The target is ribosome-binding factor A from Oceanospirillales, a bacterial protein that helps the small ribosomal subunit mature. The binder is a nanobody.

Target sequence: MSREFKRTDRIGEQLQKELAQLIQFQVKDPRLGMVTVNHVRISPDLGHADVFVTVLGKDSEAEAKDDLAVLNSATGFLRREVGKAIKMRVLPQLRFRYDTSLVQGQKLSSLIEKAVSEDKARNQDDSADQNQQED

Starting nanobody: QVQLQESGGGLVQAGGSLRLSCAASGSISSLLAVGWYRQAPGKQRELLASILSSGSIIYADSVKDRFTISRDNAKNTVYLQINSLKPEDTAVYYCNSLERLSPRGFIFYWGQGTQVTVSS

Folding the sequences together gives this model.
């Protein structure tokens, strides 16, 4: 059933994708770690968007305080860049928040760390097996 | 971009079992992880199980004796077998994937969830 909530869900998903890309490629602050964009929640009036993130190796909002500060200082830049990709009449104001909605944010961060580590180990093992060719 | 669709939830009596399915629109073998989470009323969403791209499987301690995750690449589907269900297992169950966007960047995708209700 199409409802007004489906429009905000679609916009949230589009924002999530665009912001994840922009954060990874365009935000060059060395204080910023590796950020995962978990989901975006947009207010019904489209005025505000909460962008929920986790940071590799950091298990709480307190540990990610500097990362969040970097992201929140960049909201104007990020909103302008998203506007180039998304044709909306009014772009929501962005606010980055550490994702505490999961029971064990530490386990979410640990899952990401393990997945990345094992992916790297596979690449290193593949490189060792194929040391005559770089991966 | 992967889209995830859960199915298999429903009402079940305590002690019963269900098999949840998560169908993916793209290849699940290319994802860093595919797994299952749940969110009970008034509670935060919690990890249950995940299959990593390496083949490693992670289970939450609370469910490791009762839940089994598996993957069928031919059907592009991840399953969660949930056995010996208790009323406290009542929750919305979500499929989740972790995708690499760049050498250093990741994004989670979530399904819409499927309700599991365990009656006493």
């Amino acid at each position: 059933m199409s409802r007004e909530f489906k429009r905000t869900d679609r916009i949230g998903e589009q924002l999530q994708k665009e912001l994840a890309q922009l954060i990874q490629f365009q935000v060059k602050d060395p204080r910023l770690g590796m950020v995962t964009v978990n989901h975006v929640r947009i207010s019904p009036d489209l005025g505000h968007a909460d962008v929920f993130v986790t940071v590799l190796g950091k298990d709480s909002e307190a540990e990610a305080k500097d990362d969040l500060a970097v992201l929140n200082s960049a909201t104007g830049f990020l909103r302008r860049e998203v506007g180039k990709a998304i044709k909306m009449r009014v772009l929501p104001q962005l606010r980055f928040r550490y994702d505490t909605s999961l029971v064990q944010g530490q386990k979410l961060s640990s899952l990401i760390e393990k997945a990345v580590s094992e992916d790297k180990a596979r690449n290193q093992d593949d490189s060792a097996d194929q040391n005559q060719q770089e991966d | 971009q992967v889209q995830l669709q859960e199915s298999g939830g429903g009402l079940v009596q305590a002690g019963g079992s269900l098999r949840l399915s998560c169908a993916a629109s793209g290849s699940i073998s290319s994802l860093l992880a595919v797994g299952w989470y749940r969110q009970a009323p008034g509670k935060q969403r919690e990890l249950l199980a995940s299959i990593l791209s390496s083949g490693s499987i992670i289970y939450a301690d609370s469910v490791k004796d009762r839940f089994t995750i598996s993957r069928d690449n031919a059907k592009n589907t991840v399953y969660l077998q949930i056995n010996s269900l208790k009323p406290e297992d009542t929750a919305v169950y979500y499929c989740n994937s972790l995708e690499r966007l760049s050498p250093r960047g990741f994004i989670f995708y979530w399904g819409q969830g499927t309700q599991v209700t365990v009656s006493s």

The site comprises two helical stretches of the target (Q16 to Q24 and K107 to R122), a strand (V35 to N38) and neighbouring loops. Residues are numbered sequentially along each chain, without an antibody numbering scheme. All structures and binding effects are computed, not measured.

## Trial 1

Against the starting design, L52F/G105R/I107M is predicted to give a poorer binder. Originally, L52 in CDR2 rests on target K114 and A115, while in CDR3 the G105 backbone hydrogen-bonds to target Q24 and I107 meets target Q16. The variant has no reliable pose, so the cause is unresolved.

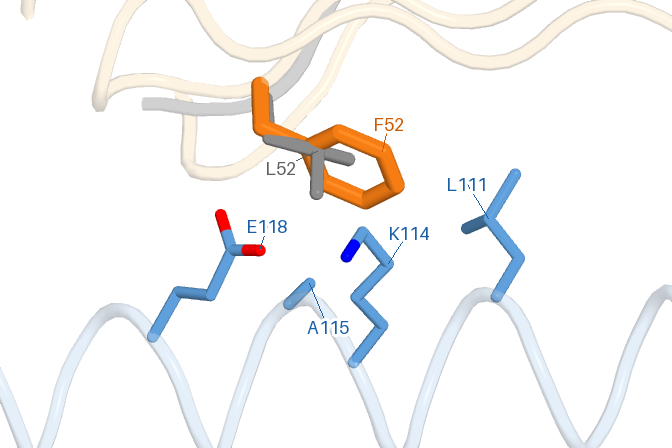
L52F overlaid on the earlier pose near target K114 and A115, with the old side chain gray, the new one orange and target residues blue. Throughout, dashed lines are the polar contacts of just the one model drawn; the text counts only contacts that most of the models share.

## Trial 2

Carrying I57T/F108R, the binder forms a much stronger predicted interaction, and both edits are kept. Position 57 in CDR2 makes no persistent contact either way. In CDR3, R108 retains the phenylalanine's contacts with target Q16, T36 and N38, leaves target L108 and I112, and adds a backbone hydrogen bond to target V37. A flexible, polar side chain may ease pairing with this strand, though neither edit is tested alone.

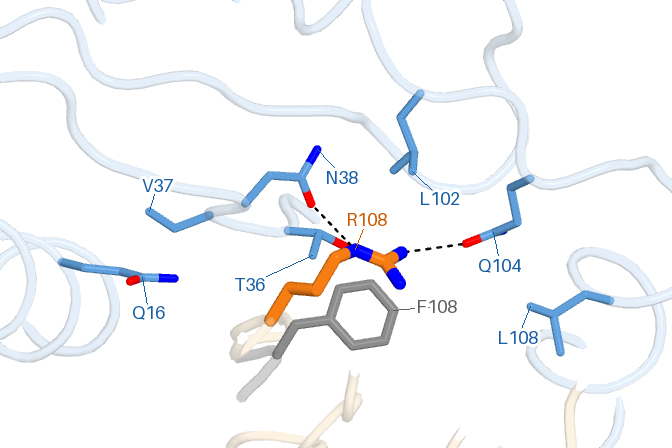
F108R beside target Q16, T36, V37 and N38.

## Trial 3

The modelled effect of F106N/I107D is a large drop in target engagement. In the running best, F106 contacts target M34, T36, I112 and V116 and pairs its backbone with the strand, while I107 lies against target Q16, K17 and A20. No dependable pose emerges, but smaller polar residues probably cannot replace this hydrophobic packing.

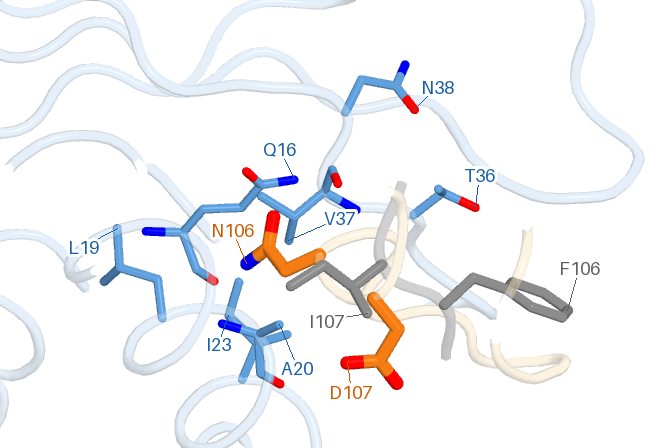
F106N/I107D overlaid on the earlier pose near target Q16, A20 and T36.

## Trial 4

Taken together, L101T/I107T appears to strongly disfavor predicted binding. Both original CDR3 side chains touch target A20. Threonine is shorter and more polar and may cover this helix poorly, although the variant's pose is too uncertain to confirm that.

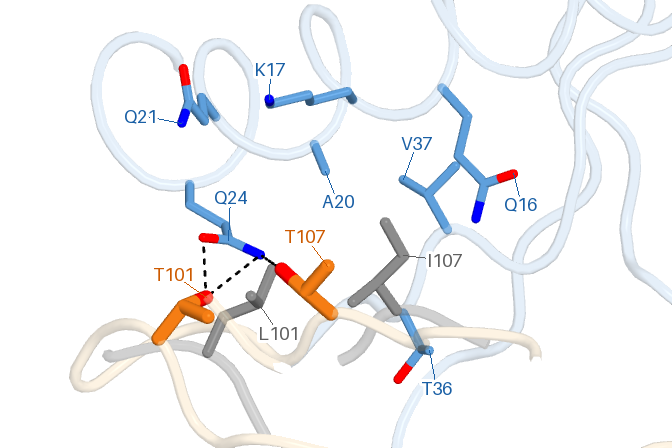
L101T/I107T near target Q16, K17 and A20.

## Trial 5

With I58E/P103R/G105L in place, the binder is expected to bind far better, and all three edits join the running best. In CDR2, E58 keeps the isoleucine's contact with target L111 and adds a salt bridge to target K114. In CDR3, L105 settles against target I23, Q24 and V35, where glycine only grazed V35. R103, replacing a proline without lasting contacts, approaches the like charge of target K120. The added leucine packing is a plausible source of the gain, but no edit is isolated.

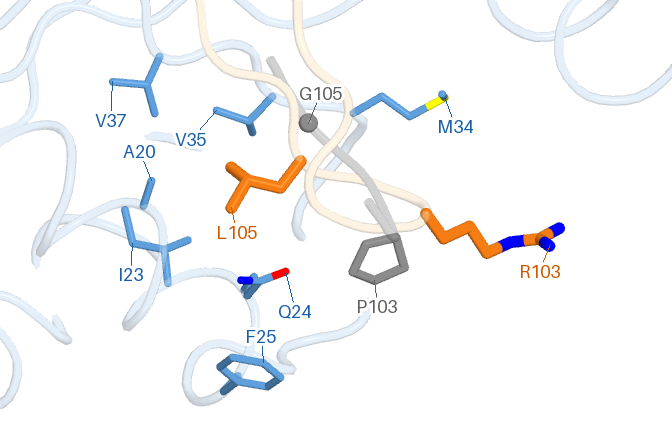
P103R/G105L with target I23, Q24 and V35.

## Trial 6

Against the running best, L52V/S53E/L101N is predicted to leave a much poorer binder. V52 shifts from target K114 to L111, and N101 still touches target A20. In CDR2, E53 trades serine's hydrogen bond to target D119 for a salt bridge with target R122, but places its negative charge near D119. Binder S54 also loses its bond to target E118. Repulsion may outweigh the new pairing.

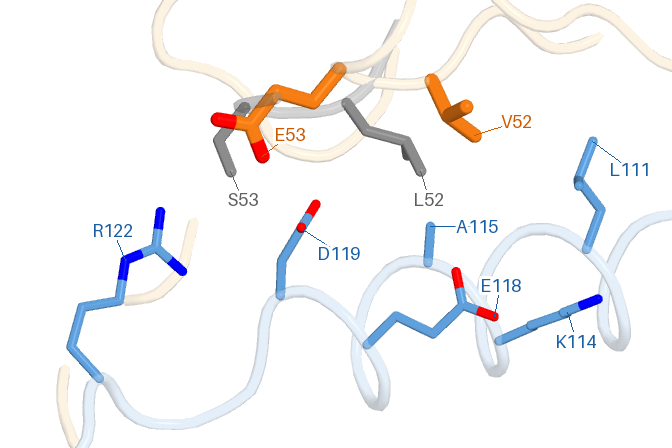
L52V/S53E near target K114, D119 and R122.

## Trial 7

Carrying Y59V/S102R, the binder forms a weaker predicted interaction than the running best. In CDR3, R102 hydrogen-bonds to the backbone of target Q24, which serine only brushed. However, V59 loses the tyrosine's backbone bond to target K107, and binder E58 no longer lies against target K114, suggesting a loosened CDR2.

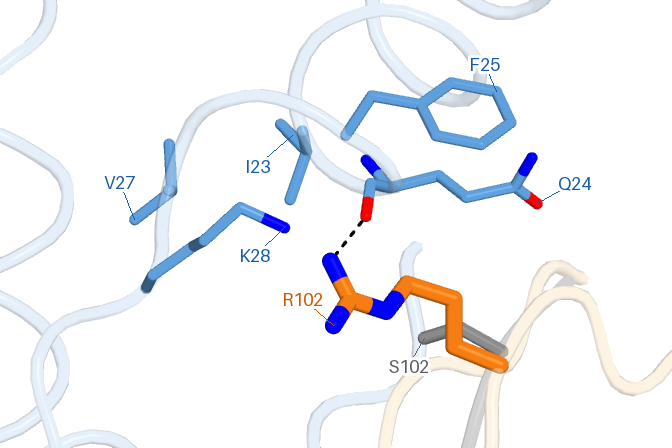
S102R beside target Q24 and F25.

## Trial 8

The modelled effect of S56T/E58V is engagement comparable to the running best, which is retained. In CDR2, T56 preserves the hydroxyl and its bond to target E118. V58 still touches target L111 but loses the K114 salt bridge, and binder S53 releases target D119. Neither lost interaction seems essential here.

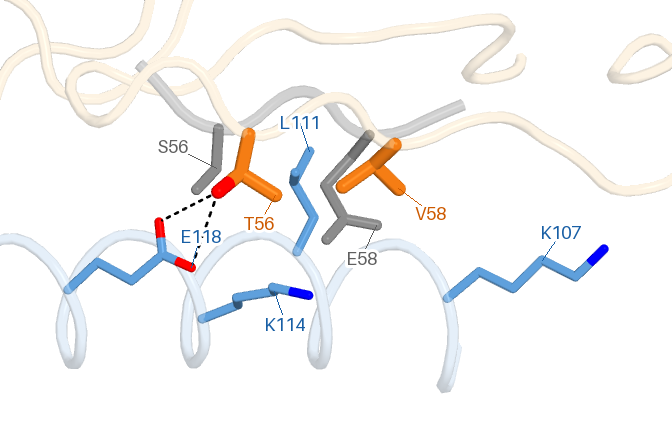
S56T/E58V near target L111, K114 and E118.

## Trial 9

In the prediction, L52G/R100K/S102T appears to strongly disfavor binding. Glycine removes the side chain covering target K114 and A115, and K100 in CDR3 loses the arginine's contact with target V116. T102 sits closer against target Q24, apparently too little compensation for reduced packing on the long helix.

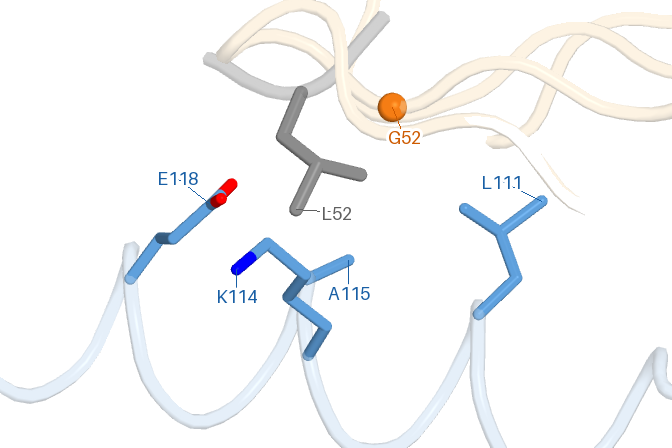
L52G opposite target K114 and A115.

## Trial 10

With S56Q/R104N in place, the binder is expected to bind worse. Q56 exchanges the hydrogen bond to target E118 for contact with target L111. In CDR3, N104 keeps its backbone pairing with target V35 but loses arginine's packing on target M34 and its bonds to the backbone of target D29 and L32. Asparagine is probably too short to reach that loop.

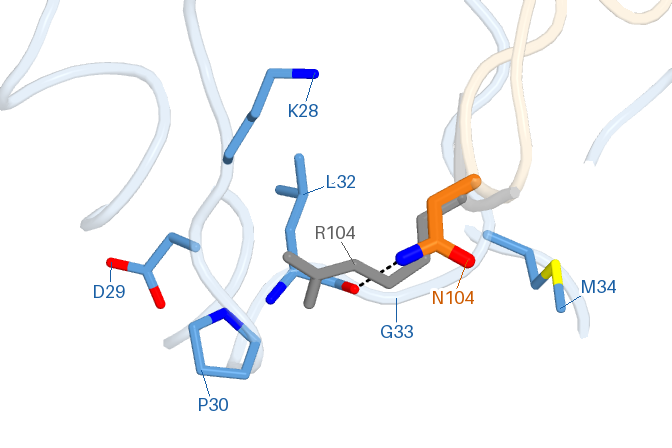
R104N near target D29, L32 and M34.

## Trial 11

Against the running best, L52P/S53G is predicted to give a far poorer binder. P52 touches target K114 but no longer A115. G53 bonds through its backbone to target E118, replacing serine's bond to D119, while binder S56 loses its hold on E118. Adjacent proline and glycine may reshape CDR2.

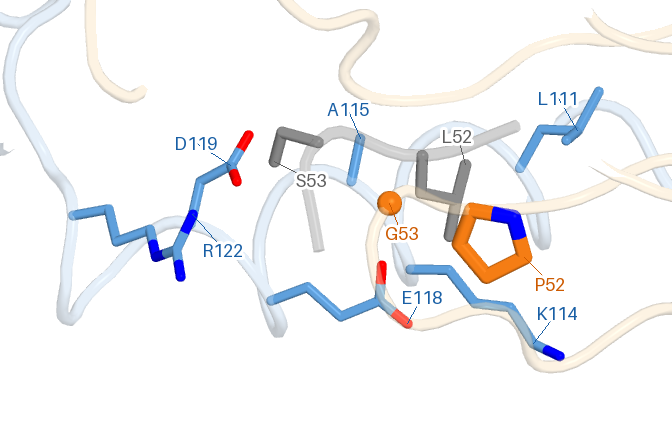
L52P/S53G near target K114, E118 and D119.

## Trial 12

Carrying S102D/R108K/Y109F, the binder forms a much weaker predicted interaction. D102, like serine, scarcely reaches target Q24, and F109 in CDR3 gains contact with target K17. K108 keeps most of the arginine's contacts but loses its hydrogen bond to target N38, perhaps for want of the guanidinium group. Several contacts elsewhere also shift, yet these modest changes do not fully explain so large a drop.

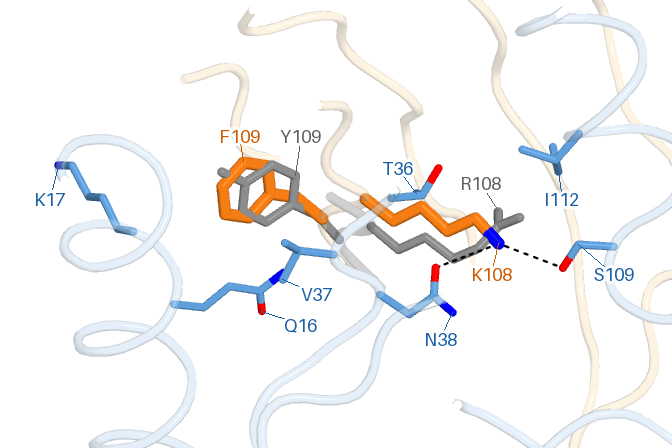
R108K/Y109F near target K17, T36 and N38.

## Trial 13

The modelled effect of E58V/I107L is reduced engagement. V58 again gives up the salt bridge to target K114, while L107 extends from target Q16 to A20 and V37. Binder L32 in CDR1 loses contact with target A115 and D119. Since E58V is tolerated in trial 8, suspicion falls on I107L despite its extra contacts.

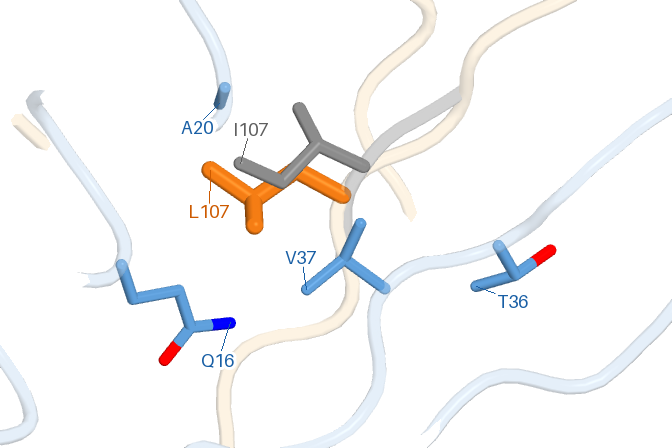
I107L beside target Q16, A20 and V37.

## Trial 14

As a pair, L98W/L101D appears to strongly disfavor predicted binding. In CDR3, L98 lightly touches target T36 and I112, and L101 rests on target A20. The variant cannot be placed reliably, so crowding by tryptophan and a charge against alanine remain only possible causes.

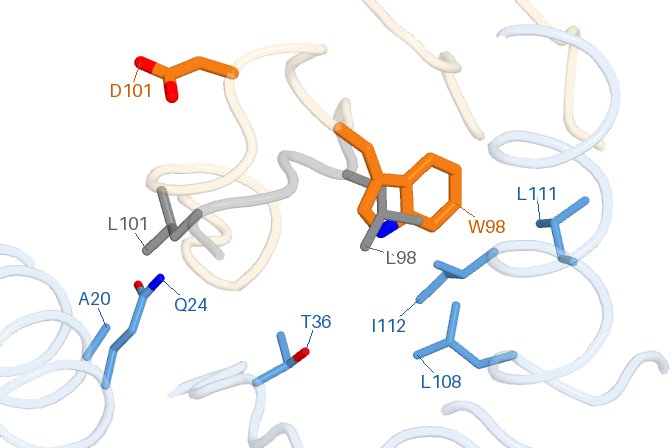
L98W/L101D near target A20, T36 and I112.

## Trial 15

With L32I/R104S in place, the binder is expected to bind worse. I32 preserves the contacts with target A115 and D119. S104 keeps those with target M34 and V35 but, like asparagine, loses the bonds to target D29 and L32. This recurring loss suggests that arginine's reach matters, even though binder R100 gains a salt bridge to target D119.

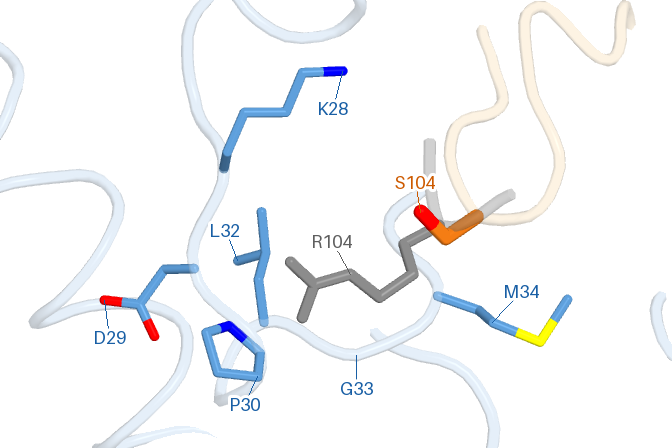
R104S near target D29, L32 and M34.

## Trial 16

Against the running best, L52H/E58L is predicted to leave a poorer binder. L58 touches target K107 and L111 without the K114 salt bridge. H52 retains target K114 but loses A115, and binder S53 and S54 lose their bonds to target D119 and E118. Histidine may fit this helix surface less well than leucine.

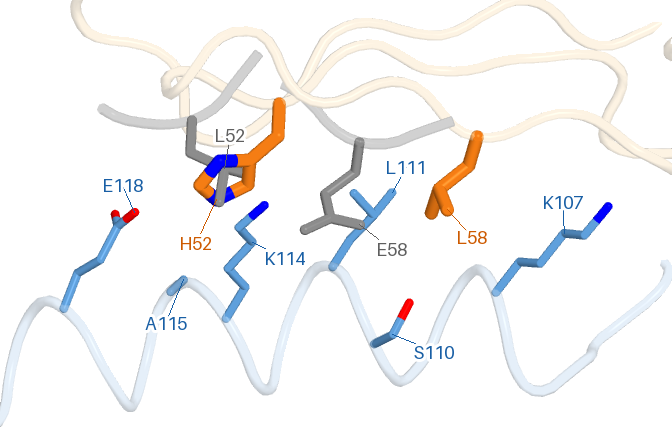
L52H/E58L near target L111, K114 and A115.

## What the predictions favor

The best design is that of trial 5, carrying I57T/I58E/P103R/G105L/F108R, and its predicted binding is far better than that of the start.

Final nanobody: QVQLQESGGGLVQAGGSLRLSCAASGSISSLLAVGWYRQAPGKQRELLASILSSGSTEYADSVKDRFTISRDNAKNTVYLQINSLKPEDTAVYYCNSLERLSRRLFIRYWGQGTQVTVSS

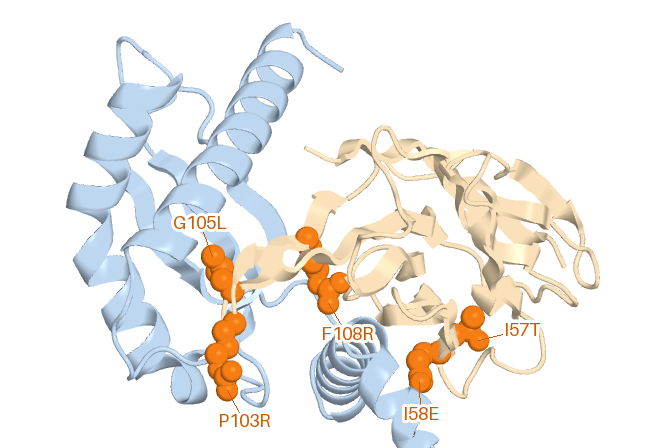
The final complex, with the target pale blue, the binder pale orange and side chains that differ from the start as orange spheres.

Because every trial combines edits, individual preferences are inferred. The predictions favor a CDR3 that pairs its backbone with target V35 and V37, supported by hydrophobic side chains at binder L101, L105, F106 and I107. Arginine suits binder positions 104 and 108, where it hydrogen-bonds to the target's D29 to L32 loop and to N38.

On the long helix, the predictions favor binder L52 over target K114 and A115, with small hydroxyl side chains at binder positions 53, 54 and 56 facing target E118 and D119. Binder position 58 contacts target L111 in every form tried, and its salt bridge appears optional. Framework Q44, R45 and W110 hold the target's T100 to V103 loop but are never varied.

The changes to avoid are those that recur in designs with weaker predicted binding: replacing binder L52 or I107, making position 101 polar and shortening R104. An acidic side chain beside target D119 is also suspect.